User: This site poses a mixed chemical problem. A helix presents acidic side chains close to leucine and valine, while nearby strands and loops add isoleucine, a lysine and polar groups. A binder has to answer the charges and still cover the greasy patches. The target is an anti-anti-sigma factor from Lentisphaerota, and the binder is an antibody Fv.
Target sequence: MLLNISITSTGNEIRVKVAEQINFSNAAAFDQELLSVYGDTSKNIILDFTELDYISSAGLRSLIMCSKELAVNNKKLRCVLKKSSKIKNIFYLAGLYSVLNIEEI
Starting design, heavy and light chains: VH: EVQLVESGGDLVKPGGSLKLSCAASRFTVSGRAMSWVRQTPDKRLEWVATIYFEPDDIYYPDSVKGRFTISRDNAKNTLYLQMSSLRSEDTAMYYCARRIVKAFAYWGQGTSVTVSS VL: DVVMTQTPLSLPVSLGDQASISCRSSQSLVASNGKTWLHWYLQKPGQSPKVLMYKVTNRASGVSDRFSGSGSGTDFTLKISRVEAEDLGVYFCSQSLGNSITFGAGTKLELK
How does the starting design meet the site?

Model: First, a caution: every structure and outcome discussed here is computed, and none has been measured. Positions are counted sequentially along each chain.

In the model, the heavy chain does most of the work. H:R32 (CDR-H1) and H:R98 (CDR-H3) form salt bridges with target E33, and H:R32 also packs on target I7. H:I100 covers target Q32, L35 and S36, and H:V101 packs on L35. In CDR-H2, H:F53 lies against target D40 and T41, while H:E54 pairs with target K43. From the light chain, L:K35 (CDR-L1) pairs with target E69.

User: Take G to M at position H:31, in CDR-H1, with K to Y at position L:35. Does this pair tend to improve or spoil binding?

Model: It is predicted to spoil it, so the parent stays as it is. H:G31 only grazes target I7, but L:K35 has a salt bridge with target E69. Tyrosine has no positive charge to keep that bridge, which may be part of the cost. The variant's own contacts are not confidently placed, and the two effects can't be separated.

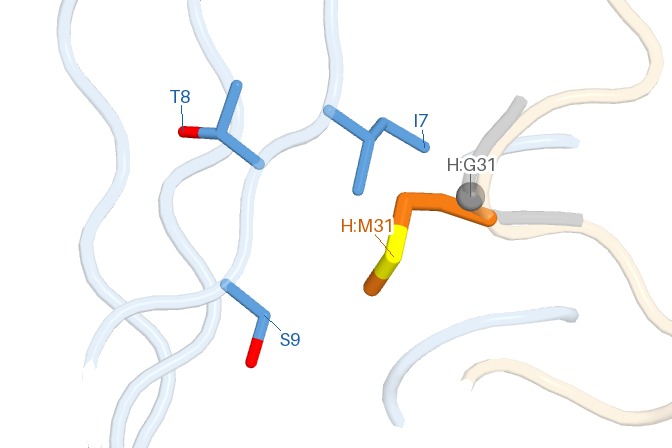
G to M at position H:31, near target I7, T8 and S9, with the old side chain gray, the new one orange and the target's residues blue. Each close-up shows one of several predicted models, with close polar atoms joined by dashes; the text follows the consensus of the predictions, so the two can differ.

User: How is the thermodynamic favourability of binding affected by G to T at position H:31 together with E to I at position H:54, in CDR-H2?

Model: It is predicted to go down, and the parent is kept. H:E54 pairs with target K43, and uncharged isoleucine cannot replace that salt bridge, a likely contributor. H:G31 again has only a slight contact with I7 to lose. The model gives no reliable placement for either new side chain.

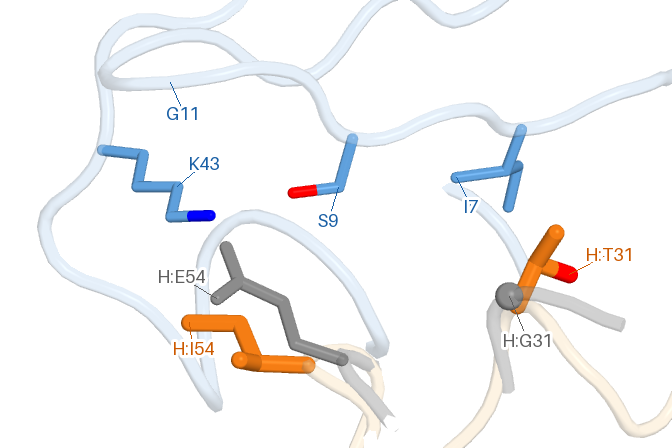
E to I at position H:54 and G to T at position H:31, laid onto the earlier design's pose, with target I7, S9, G11 and K43.

User: Is the design with S to L at position H:30 and R to H at position H:32, both in CDR-H1, worth pursuing for binding?

Model: No, it is predicted to bind worse, and the parent stands. H:R32 does two jobs, packing on target I7 and pairing with target E33. Histidine is smaller and usually less charged, so it probably serves E33 less well. H:S30 merely brushes I7. The new contacts remain uncertain, and the share of each substitution is unknown.

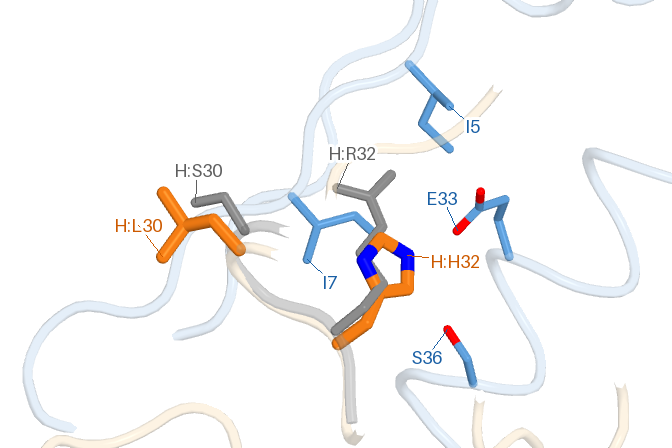
R to H at position H:32 and S to L at position H:30, laid onto the earlier design's pose, with target I5, I7, E33 and S36.

User: True or false: Y to R at position H:52, in CDR-H2, with V to A at position H:101, in CDR-H3, would outperform the parent.

Model: True, by prediction it would outperform it, and both substitutions are carried forward. H:Y52 has no steady target contact, whereas H:R52 hydrogen-bonds through its side chain to the backbone of target D40. H:A101 still packs on target L35 but gives up its own backbone hydrogen bond to D40. The arginine's new bond may outweigh that loss, though the pair was not split.

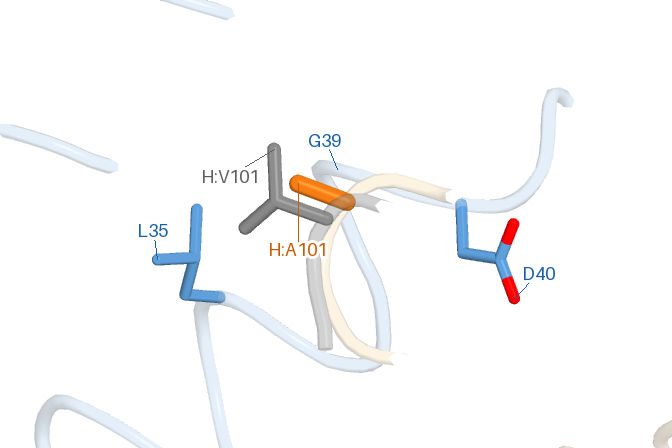
V to A at position H:101, beside target L35, G39 and D40.

User: Does S to M at position H:30 with R to Y at position H:98, in CDR-H3, enhance binding?

Model: No, it is predicted to reduce binding by a wide margin, and the parent is unchanged. H:R98 holds a salt bridge with target E33 and a hydrogen bond to target S36. Tyrosine carries no positive charge for E33, which probably matters more than the faint I7 contact of H:S30. No dependable contacts are modelled for the replacements.

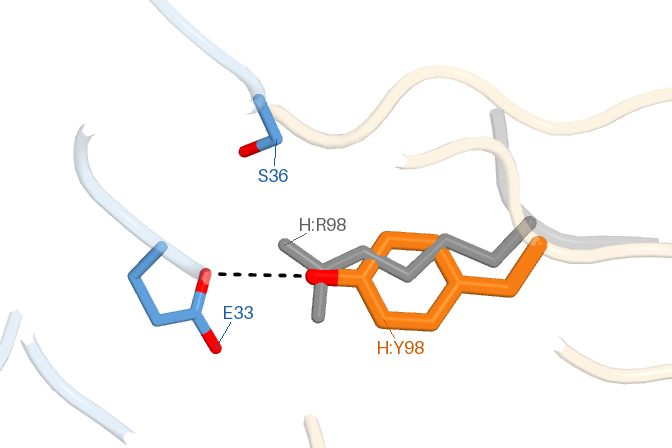
R to Y at position H:98, next to target E33 and S36, from the design that also changes H:30.

User: What's the binding outcome of R to Y at position H:98 when it comes with A to E at position H:101?

Model: A large predicted reduction, so the parent remains. The salt bridge from H:R98 to target E33 is again at stake, and H:A101 packs on target L35. Glutamate puts a charge where a small nonpolar side chain sat, close to an acidic stretch of target, so both changes could plausibly hurt. Neither is isolated, and the new pose is unclear.

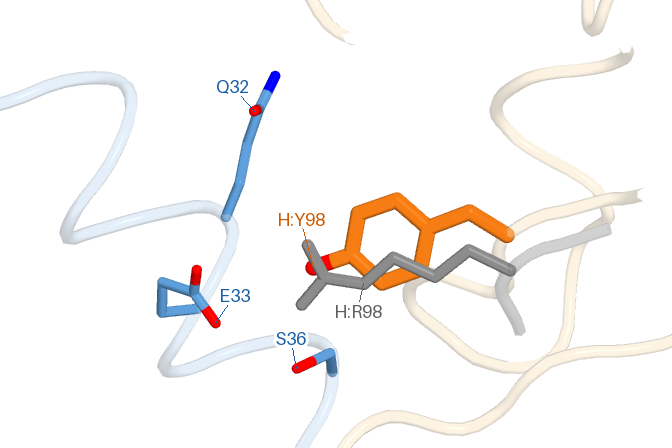
R to Y at position H:98, facing target Q32, E33 and S36, from the design that also changes H:101.

User: And R to S at position H:98 with Y to Q at position H:106, also in CDR-H3: does it tend to improve or spoil binding?

Model: It is predicted to spoil it badly, and the parent is kept. Serine is short and neutral, so it cannot make the arginine's salt bridge with target E33. H:Y106 has only a marginal contact with target Q32 in this parent, so the arginine seems the likelier loss. That is still an inference, since the variant's contacts are not resolved with confidence.

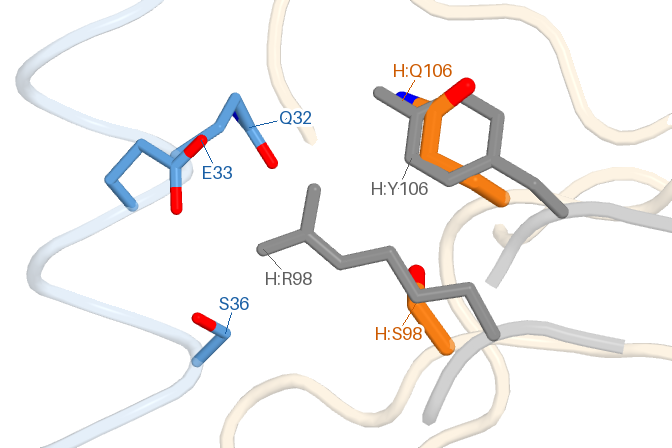
R to S at position H:98 and Y to Q at position H:106, near target Q32, E33 and S36.

User: How is the favourability of binding affected by I to S at position H:100, in CDR-H3, as a single substitution?

Model: It is predicted to go down sharply, and the parent stays. With only one change, the effect belongs to this position. H:I100 packs on target Q32, L35 and S36. Serine is smaller and polar, so it likely covers L35 poorly, although its modelled position is not trustworthy.

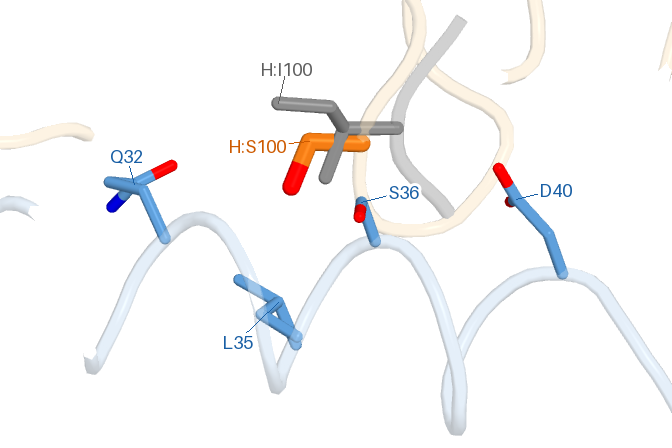
I to S at position H:100, among target Q32, L35, S36 and D40.

User: Is E to D at position H:54, in CDR-H2, worth pursuing on its own?

Model: Yes, it is predicted to bind better, and H:D54 joins the parent. H:E54 hydrogen-bonds to target S9 and to the backbone of target G11, and pairs with target K43. Aspartate keeps the S9 bond and the K43 salt bridge but loses the one to G11. The negative charge survives, yet the contact list alone does not explain the gain.

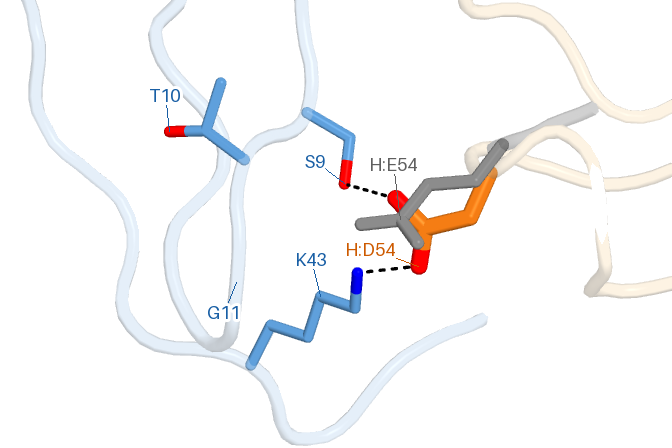
E to D at position H:54, near target S9, T10, G11 and K43.

User: True or false: I to N at position H:100 with Y to D at position L:54, in CDR-L2, would outperform the parent.

Model: False, it is predicted to underperform heavily, and the parent holds. H:I100 covers target Q32, L35 and S36, while L:Y54 also packs on L35. Both replacements are polar or charged, a probable mismatch for leucine. Their contacts are not confidently modelled, and the damage can't be divided between them.

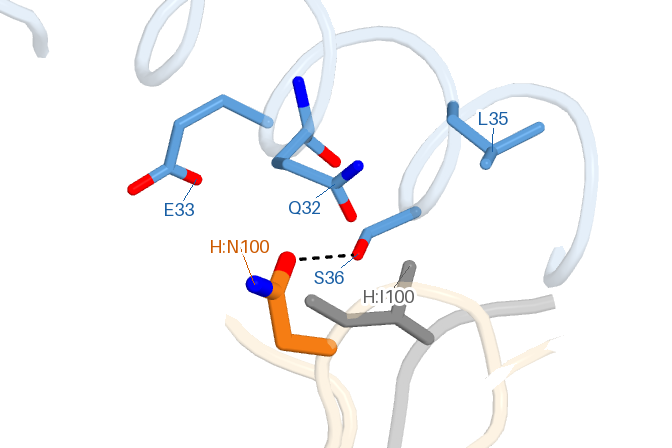
I to N at position H:100, facing target Q32, E33, L35 and S36.

User: Does A to I at position H:101 with Y to F at position L:54 enhance binding?

Model: No, it is predicted to reduce binding, so neither is adopted. H:I101 still packs on target L35, as alanine does, but L:F54 loses the steady L35 contact that L:Y54 makes. That lost packing may contribute. Extra bulk at H:101 brings no new listed contact.

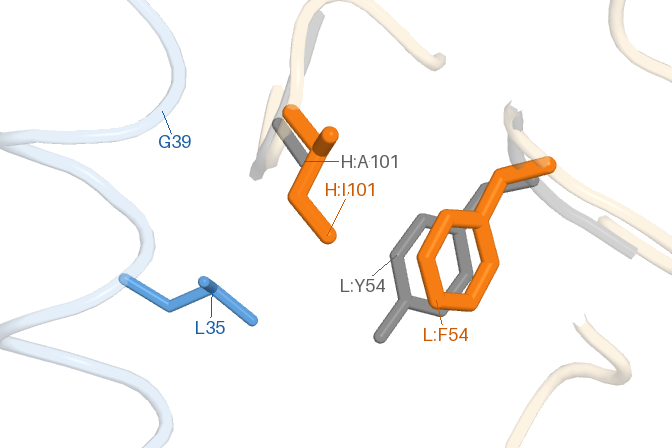
A to I at position H:101 and Y to F at position L:54, beside target L35 and G39.

User: What's the binding outcome of A to F at position H:105, in CDR-H3, with K to N at position L:35, in CDR-L1?

Model: A large predicted improvement, and both enter the parent. H:A105 has no steady target contact, and H:F105 just grazes target Q32. L:K35 packs on and pairs with target E69, while L:N35 keeps a hydrogen bond to it. Elsewhere, H:R52 gains a salt bridge with target D40, and H:Y106 now packs on and hydrogen-bonds to Q32. Those gains may explain the result better than the direct contacts, but the pair shares the credit.

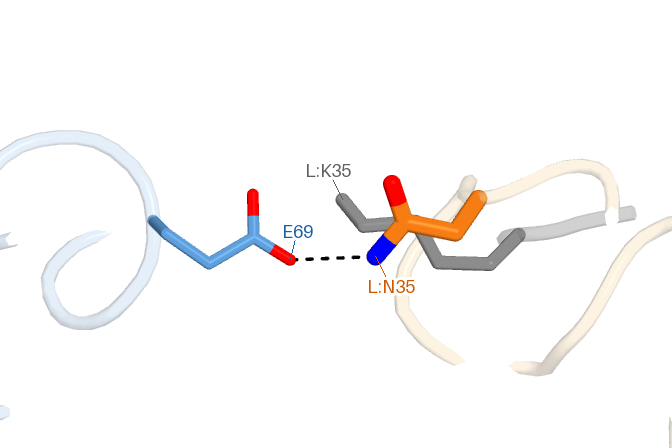
K to N at position L:35, next to target E69.

User: Consider A to V at position H:33, in CDR-H1, with I to K at position H:58, in CDR-H2. Does it tend to improve or spoil binding?

Model: It is predicted to improve it, and both are carried forward. H:A33 lightly meets target D40, whereas the larger H:V33 packs on it. H:F53 also gains packing on target V37. Position H:58 has no steady target contact before or after, so the added packing is the more visible explanation, not a proven one.

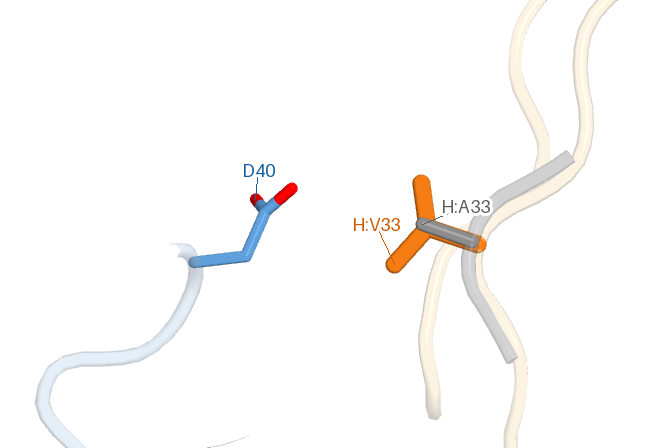
A to V at position H:33, against target D40.

User: How is favourability affected by K to I at position H:58, undoing that substitution, with I to V at position L:101, in CDR-L3?

Model: It is predicted to be essentially unaffected, and the parent is retained. Neither position has a steady target contact in either version, which fits the flat result. It also hints that H:K58 adds little, unless the two changes offset each other.

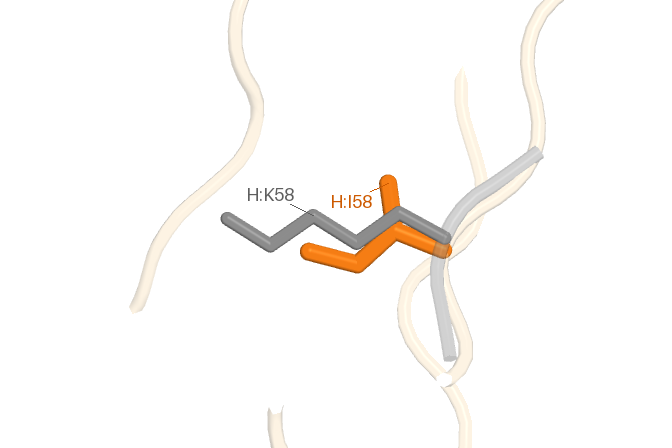
K to I at position H:58, with no target residue close enough to be drawn.

User: Is R to Y at position H:52 with A to V at position H:101 worth pursuing? Both would restore the starting residues.

Model: No, it is predicted to bind far worse, and the parent stays. H:R52 has a salt bridge with target D40 and a hydrogen bond to its backbone, while H:Y52 only skims it. H:V101 keeps L35 packing, and the backbones of H:101 and H:102 gain hydrogen bonds to D40. But H:F53 loses packing on V37 and D40, and L:Y54 loses L35. Losing the arginine's charge is a likely factor, though the pair is not separated.

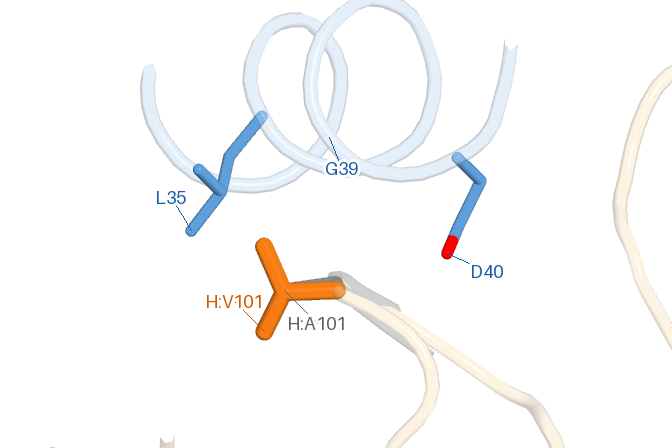
A to V at position H:101, near target L35, G39 and D40.

User: True or false: G to M at position H:31 with W to N at position L:37, a framework residue, would outperform the parent.

Model: False, it is predicted to underperform, and the parent is kept. H:M31 does gain packing on target I7, T8 and S9, where glycine hardly reaches I7. L:W37 gives up just a slight contact with target G39. The listed contacts do not account for the drop.

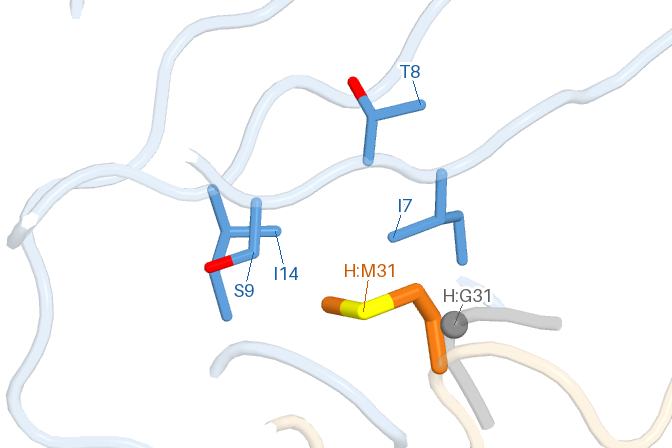
G to M at position H:31, over target I7, T8, S9 and I14.

User: Which design stands at the end, and what does it carry?

Model: The overall best is the parent with H:V33, H:R52, H:D54, H:K58, H:A101, H:F105 and L:N35. It is predicted to bind far better than the starting design, with a confidently modelled interface.
Final design, heavy and light chains: VH: EVQLVESGGDLVKPGGSLKLSCAASRFTVSGRVMSWVRQTPDKRLEWVATIRFDPDDKYYPDSVKGRFTISRDNAKNTLYLQMSSLRSEDTAMYYCARRIAKAFFYWGQGTSVTVSS VL: DVVMTQTPLSLPVSLGDQASISCRSSQSLVASNGNTWLHWYLQKPGQSPKVLMYKVTNRASGVSDRFSGSGSGTDFTLKISRVEAEDLGVYFCSQSLGNSITFGAGTKLELK

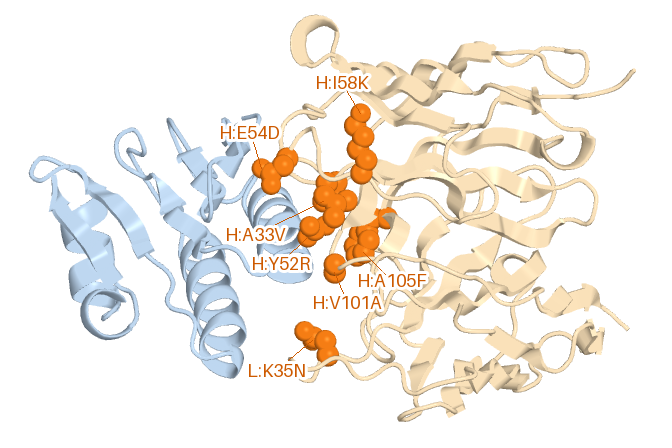
The whole final complex, with the target pale blue, the binder pale orange and the side chains that differ from the start as orange spheres.

User: So what does this target want from a binder?

Model: The predictions favor positive charge facing the target's acids. Keep arginine at H:98 for E33: every design replacing it falls far behind, though always alongside another change. Arginine at H:32 serves E33 and I7, and arginine at H:52 serves D40, again with evidence only from paired changes.

Position H:100 needs a nonpolar side chain over L35. Serine alone costs a great deal there, and asparagine fares no better in a pair. Near K43, H:54 wants a short acid: aspartate beats glutamate directly, and isoleucine sits in a losing pair.

Small alanine at H:101, tyrosine at L:54 and valine at H:33 look suitable, with less certainty. At L:35, asparagine can serve E69 without a full charge, while tyrosine appears in a losing pair.

Avoid giving up the arginines, putting polar groups over L35, or enlarging H:31, where both methionine and threonine appear only in losing pairs. Extra contact alone is no guarantee of a better prediction.